Engineer: The target is the chromosome partitioning protein ParA from Stenotrophomonas.

Target sequence: MDTKLTRAELNDRLDDLKARAAIIAKSSPAGEQAQEVAGEAEVLEQYVATQDHRYFHDQVEAIIRDAGMVEPEAGNE

Starting nanobody, numbered sequentially along the chain: EVQLQASGGGLVQAGGSLRLSCAASGRISGLYESAWFRQAPGKEREFVTAIGWDGDQTSYTDSVKGRFTISRDNAKNTVYLEMNSLKPEDTAVYYCATLVPSPPGGGRPPRRDLYWGQGTQVTVSS

Modelled complex:
Amino acid sequence: MDTKLTRAELNDRLDDLKARAAIIAKSSPAGEQAQEVAGEAEVLEQYVATQDHRYFHDQVEAIIRDAGMVEPEAGNE
Amino acid sequence: EVQLQASGGGLVQAGGSLRLSCAASGRISGLYESAWFRQAPGKEREFVTAIGWDGDQTSYTDSVKGRFTISRDNAKNTVYLEMNSLKPEDTAVYYCATLVPSPPGGGRPPRRDLYWGQGTQVTVSS
Repeated sequence: MDTKLTRAELNDRLDDLKARAAIIAKSSPAGEQAQEVAGEAEVLEQYVATQDHRYFHDQVEAIIRDAGMVEPEAGNE
Repeated sequence: EVQLQASGGGLVQAGGSLRLSCAASGRISGLYESAWFRQAPGKEREFVTAIGWDGDQTSYTDSVKGRFTISRDNAKNTVYLEMNSLKPEDTAVYYCATLVPSPPGGGRPPRRDLYWGQGTQVTVSS
């Protein structure tokens, strides 16, 4: 039976997402960078425990912002 | 499936040099980007350098600019990190990472798969 991630395991997966974002920031067109990161976050979300959902979403937004990416779906203006 | 093998770490005195290698094997198809990260004891993993698929686009964290050089040999599917003028603060486990395009799948922007190598220890003593 699949189990949800602990906060520590979630933080490890968020560290991987940060690493992905750092690499992407150097290589992808600015308009698509955040969309790629958000897509990977959607896969990860399946394993996020209910009590960590707000924390998770806040961390994903921070990762995108800190990498200097243009946010998708927000009209990037 | 891609496997990454990092090697070349060791103990070196300050001012010395090391060259790390990251050899990729398995299903490396298409163009891929590579990077080195490092993690010192008690610290979070940090970005060190990245190289684009053709070797022309490189980036470096400020603390290593002018001292570290990333390069690649696409015939061997291997990425190198030449480290010169090493300092004790460069002591860390170094990890290579590769972002490999997934096969095309449905009109979305291409996904890329992230793979990590095992770490190789670099220790710089005074």

Analyst: Every structure and binding change here is a computational prediction, not a measurement.

Engineer: Is the binder's Arg111Lys mutant predicted to bind less well than the starting design?

Analyst: Yes, less well. Arg111 in CDR3 forms a salt bridge with the target's Glu40, and with lysine the binder has no reliable pose. The charge is unchanged, so arginine's reach or broader charged tip may matter.

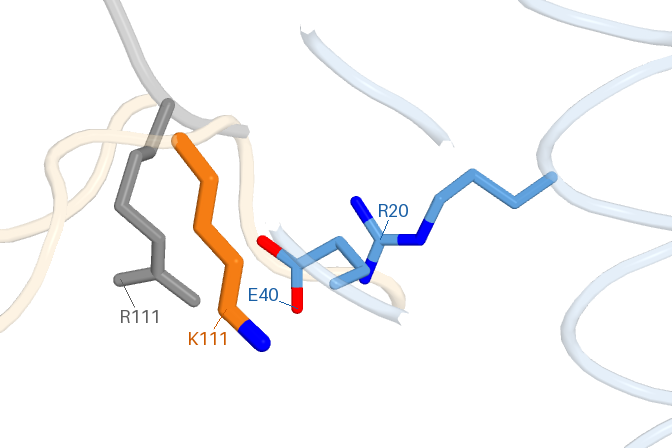
Arg111Lys overlaid on the earlier pose, with the old side chain gray, the new one orange, and target Arg20 and Glu40 blue. Each close-up shows one of several predicted models, with close polar atoms joined by dashes; some don't hold up in repeat predictions, and the text doesn't count them.

Engineer: What would you anticipate from Ala35Pro?

Analyst: A large predicted decline. Ala35 in CDR1 rests against the target's Ile23, and the mutant cannot be placed confidently. Proline, lacking a backbone NH, may distort this strand.

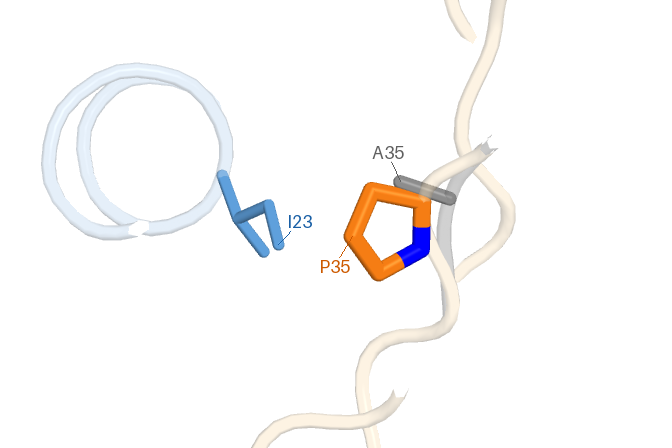
Ala35Pro overlaid on the earlier pose, by target Ile23.

Engineer: After Ser59Thr+Leu99Phe+Pro110Ile+Arg111Phe, how well should the binder hold?

Analyst: Probably far less well, with no dependable pose. Ser59 in CDR2 meets the target's Lys26, Leu99 in CDR3 nestles against Arg20, Ile23 and Ile24, and Pro110 has no steady partner. Phenylalanine may crowd position 99 and cannot replace the salt bridge at 111, but the effects are inseparable.

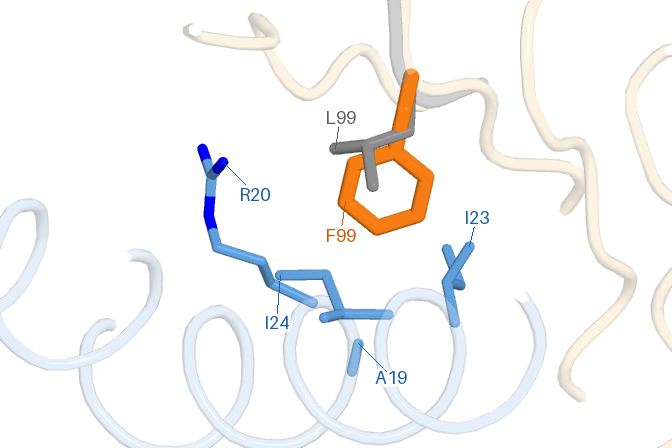
Leu99Phe overlaid on the earlier pose, among target Ala19, Arg20, Ile23 and Ile24.

Engineer: Does Ala35Val+Leu99Gly+Pro109Ser show enhanced predicted affinity?

Analyst: No, greatly diminished, and its placement is uncertain. Valine adds bulk beside the target's Ile23, while glycine removes the side chain covering it. Either could hurt, and Pro109, though without a steady contact, might shape CDR3.

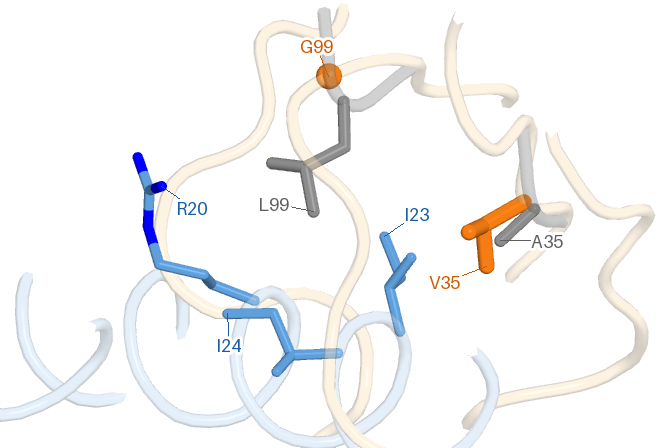
Leu99Gly and Ala35Val overlaid on the earlier pose, near target Arg20, Ile23 and Ile24.

Engineer: Is Glu33Asp modelled as a poorer binder?

Analyst: No, a better one, and it becomes the current lead. Both acids at this CDR1 position touch and hydrogen-bond to the target's Ser27, while the binder's Arg112 loses its hydrogen bond to Ser28. The contacts don't explain the gain, though the shorter side chain may be easier to hold still.

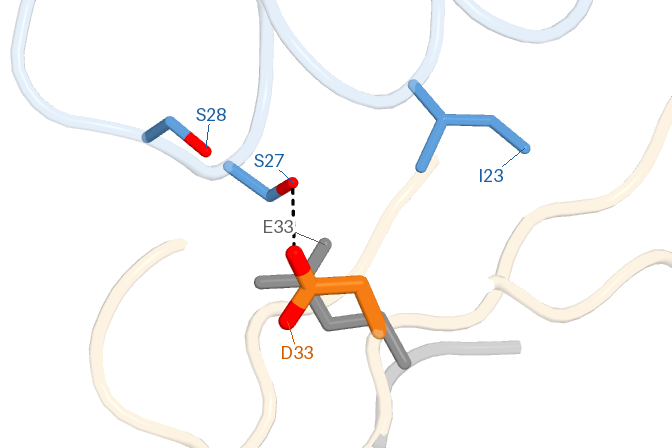
Glu33Asp near target Ile23, Ser27 and Ser28.

Engineer: Is Leu114Gln expected to bind less well than the current lead?

Analyst: Yes, far less well. Leu114 in CDR3 lies against the target's Asp16, and glutamine yields no trustworthy pose. Despite that charged neighbour, the position seems to want leucine's nonpolar bulk.

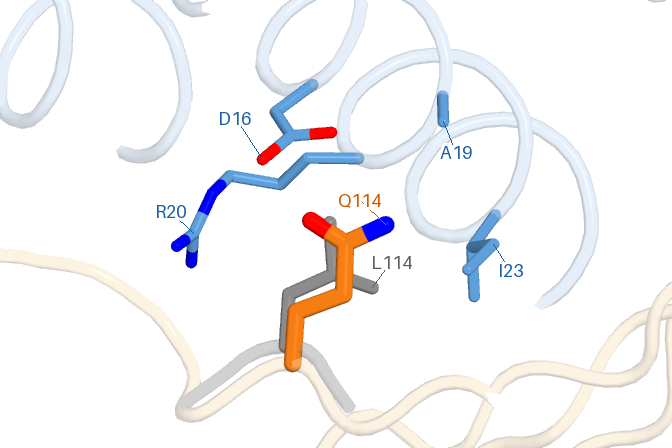
Leu114Gln overlaid on the earlier pose, near target Asp16, Ala19, Arg20 and Ile23.

Engineer: What outcome would you expect from Gly52Ser+Gln57Ser+Ser59Gly+Pro110Lys?

Analyst: A predicted improvement, so all four edits carry forward. In CDR2, Ser52 sits against the target's Ser27, which glycine only grazed. Ser57 still brushes Lys26 and Ser27 but leaves Ser28, and Gly59 eases off Lys26. Lys110 has no steady partner here. CDR2 may fit more comfortably, but no single edit can take credit.

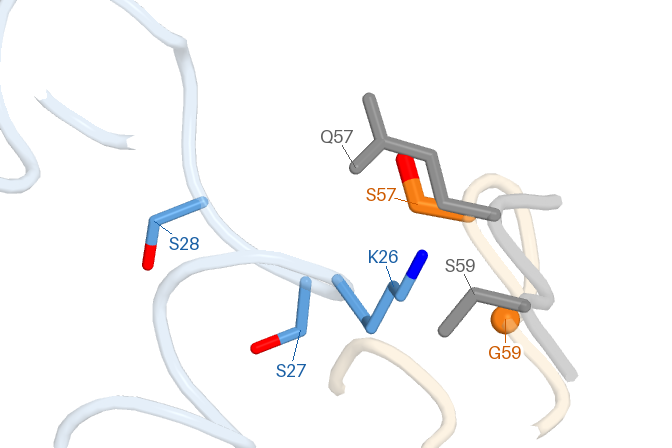
Gln57Ser and Ser59Gly by target Lys26, Ser27 and Ser28.

Engineer: How does binding look after Asp33Gln+Ser57Asp+Gly59Gln+Leu114Lys?

Analyst: Probably much weaker, with no settled pose. The edits replace the acid bonded to the target's Ser27, enlarge small residues near Lys26, and remove Leu114. Lysine could in principle pair with Asp16, but losing leucine's packing may matter more, as the Leu114Gln mutant suggests.

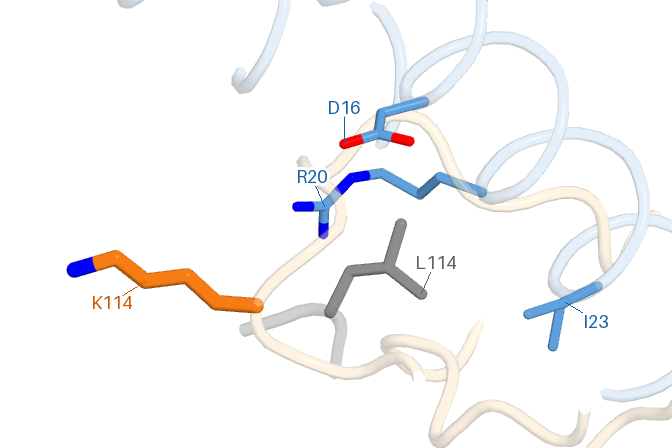
Leu114Lys overlaid on the earlier pose, near target Asp16, Arg20 and Ile23.

Engineer: Is affinity predicted to be enhanced by Leu31Asn+Trp53Ser+Pro104Ser?

Analyst: Yes, greatly, making this the current lead. None of these positions touches the target steadily, before or after. Elsewhere, the binder's Pro109 now meets Gln35, and Lys110 forms a salt bridge with Glu32 and leans on Glu36. The edits may act indirectly, letting CDR3 settle against that acidic helix.

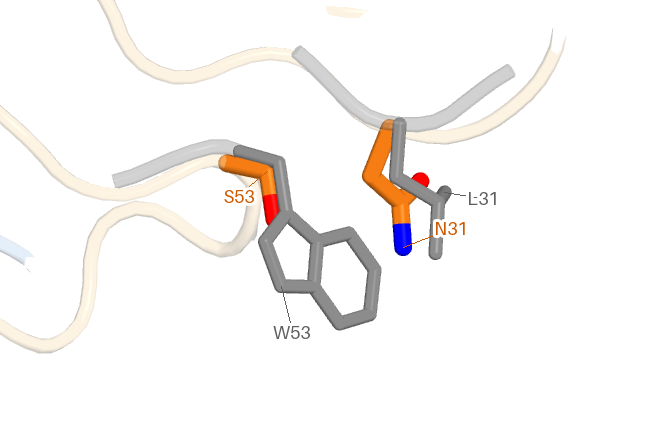
Leu31Asn and Trp53Ser, with no target residue close enough to draw.

Engineer: Does Ser52Gly+Ser57Gln+Arg111Glu make a poorer binder in the model?

Analyst: Yes, much poorer. Glu111 puts a negative charge beside the target's Glu40, so repulsion in place of a salt bridge is a plausible cause. Gly52 also loosens from Ser27, the binder's Arg45 loses its bridge to Asp16, and Pro109 leaves Gln35. New bonds from Gln57 to the Ser28 backbone and from Arg108 to Glu40 don't compensate.

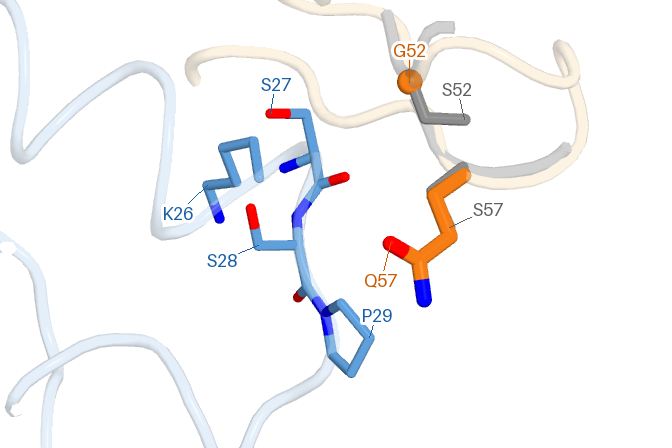
Ser57Gln and Ser52Gly near target Lys26, Ser27, Ser28 and Pro29.

Engineer: Should Gly59Thr+Leu99Val+Arg108Asn+Arg112His bind less well than the current lead?

Analyst: Yes, far less well by prediction, and no convincing pose emerges. In the lead, Arg112 pairs with the target's Glu36 and hydrogen-bonds to Ser28 and, through a backbone contact, Arg20. Histidine is shorter and mostly neutral. Valine also shortens the reach toward Ile23 and Ile24, Asn108 lacks the charge for Glu32, and Thr59 adds bulk by Lys26, so the cause is unresolved.

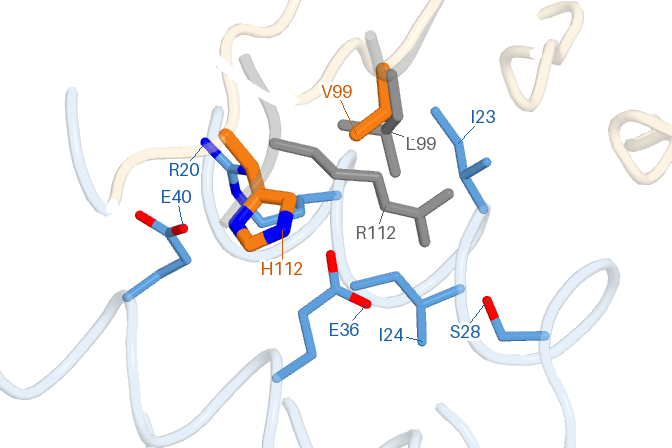
Arg112His and Leu99Val overlaid on the earlier pose, near target Arg20, Ile23, Ile24, Ser28 and Glu36.

Engineer: What would you anticipate from Lys110Pro?

Analyst: A predicted decline. Proline gives up the salt bridge to the target's Glu32 and only skims Glu36. Arg111 loses its packing against Glu40, though Arg108 gains a backbone hydrogen bond with Gln35. This lone reversal shows lysine contributing in the current lead, probably through its charge.

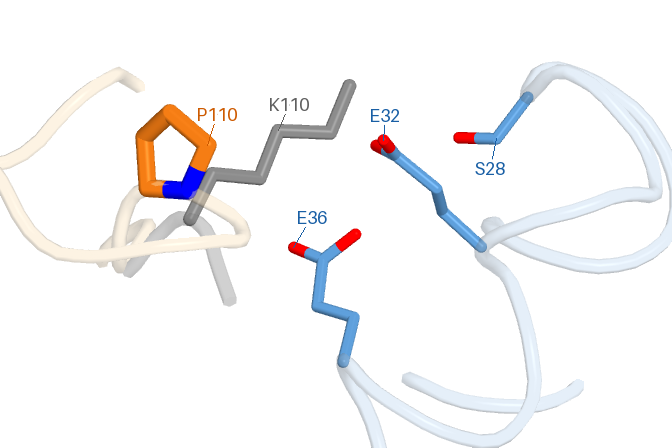
Lys110Pro near target Ser28, Glu32 and Glu36.

Engineer: After Leu114Val, how well does it bind?

Analyst: Probably far less well. Leucine's contact with the target's Asp16 gives way to an uncertain pose. Valine is nonpolar too, so leucine's length and shape appear to count as well.

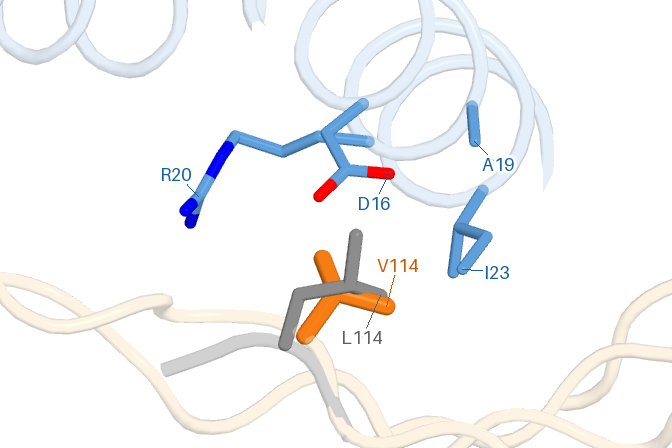
Leu114Val overlaid on the earlier pose, near target Asp16, Ala19, Arg20 and Ile23.

Engineer: Does Arg108Ser show enhanced computed affinity?

Analyst: No, comparable, and the current lead keeps arginine. The salt bridge to the target's Glu32 disappears, and serine just brushes Gln35. That bridge may be dispensable because the binder's Lys110 also pairs with Glu32.

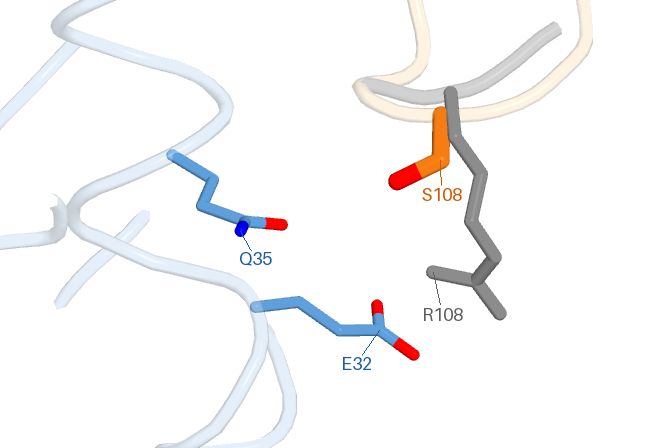
Arg108Ser near target Glu32 and Gln35.

Engineer: Is Ala97Ile predicted to be a poorer binder?

Analyst: Yes, much poorer. At the base of CDR3, isoleucine presses on the target's Ile23, which alanine hardly reaches. However, the binder's Phe37 loses Ile23, and the Arg45 and Lys110 salt bridges to Asp16 and Glu32 vanish. The extra bulk probably wedges the surfaces apart.

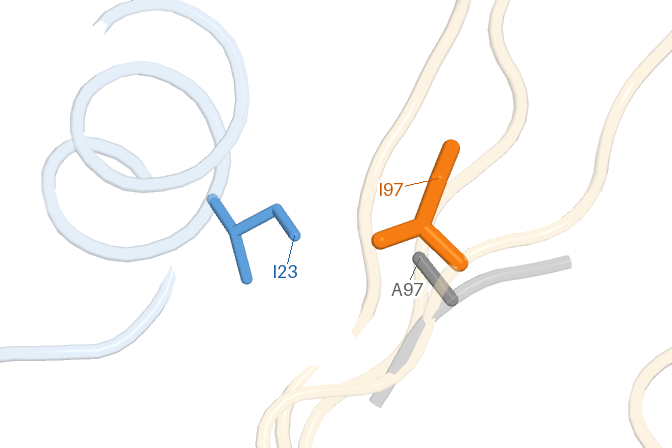
Ala97Ile beside target Ile23.

Engineer: Is Gly59Ser+Arg108Val+Pro109Gly+Arg112Lys expected to bind less well?

Analyst: Yes, far less well. Lys112 keeps the backbone bond with the target's Arg20 but loses Ser28 and Glu36. Val108 and Gly109 lose touch with the Glu32 to Glu36 stretch, as does the Lys110 salt bridge, suggesting a loosened CDR3. Ser59 gains contact with Lys26 and Leu114 with Arg20, but Ala50 leaves Ile23 and Ser57 leaves Ser27.

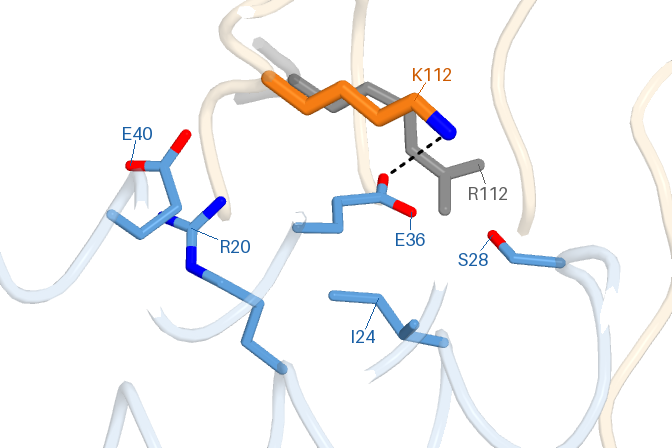
Arg112Lys near target Arg20, Ile24, Ser28, Glu36 and Glu40.

Engineer: What outcome would you expect from Ile28Thr+Ser52Gly+Gly59Ser+Arg112Lys?

Analyst: A large predicted decline. Here Lys112 keeps arginine's contacts, Ser59 hydrogen-bonds to the target's Lys26, and Phe37 gains Ala22. The binder's position 28 stays clear of the target. Yet Gly52 loses Ser27, Ala50 leaves Ile23, Pro109 leaves Gln35 and Lys110 leaves Glu36. Looser packing may outweigh the new bond, but no edit is isolated.

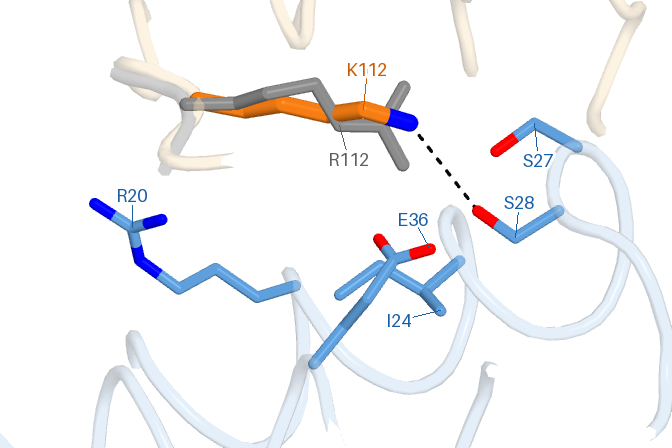
Arg112Lys near target Arg20, Ile24, Ser27, Ser28 and Glu36.

Engineer: Which design comes out best?

Analyst: The one carrying Leu31Asn+Glu33Asp+Gly52Ser+Trp53Ser+Gln57Ser+Ser59Gly+Pro104Ser+Pro110Lys. It is predicted to bind far better than the start, with a confidently modelled interface.

Final sequence: EVQLQASGGGLVQAGGSLRLSCAASGRISGNYDSAWFRQAPGKEREFVTAISSDGDSTGYTDSVKGRFTISRDNAKNTVYLEMNSLKPEDTAVYYCATLVPSPSGGGRPKRRDLYWGQGTQVTVSS

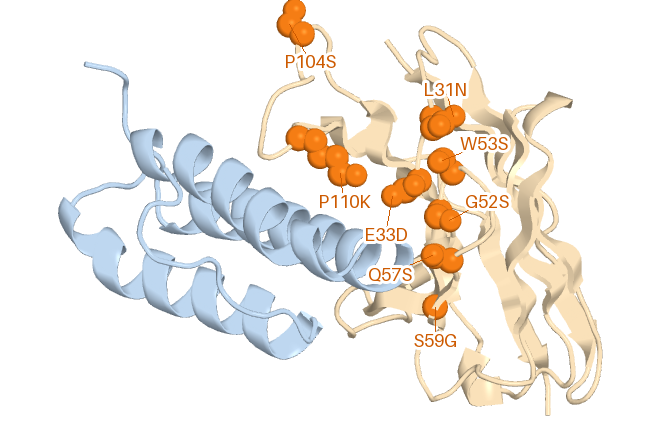
The final complex, target pale blue and binder pale orange, with side chains that differ from the start as orange spheres.

Engineer: What does this target want from a binder?

Analyst: The predictions favor a close nonpolar fit around the target's Ala19, Ile23 and Ile24, supplied by the binder's Ala35, Phe37, Ala50 and Leu99, with a small alanine at 97. Nearby, Leu114, Trp116 and Arg45 hold Asp16. Around Lys26 and Ser27, they favor Phe47 alongside short side chains: Asp33, Ser52, Ser57 and Gly59.

The target's acidic Glu32, Glu36 and Glu40 call for positive partners, respectively Lys110, Arg112 and Arg111, while Arg108 appears optional. Away from the contact surface, Asn31, Ser53 and Ser104 help as a group.

The predictions disfavor proline at 35, bulk at 97, glutamine or valine at 114, and even lysine at 111. Mutants that resize Leu99, replace Arg112 or put an acid opposite Glu40 also fare badly, though each carries other edits too.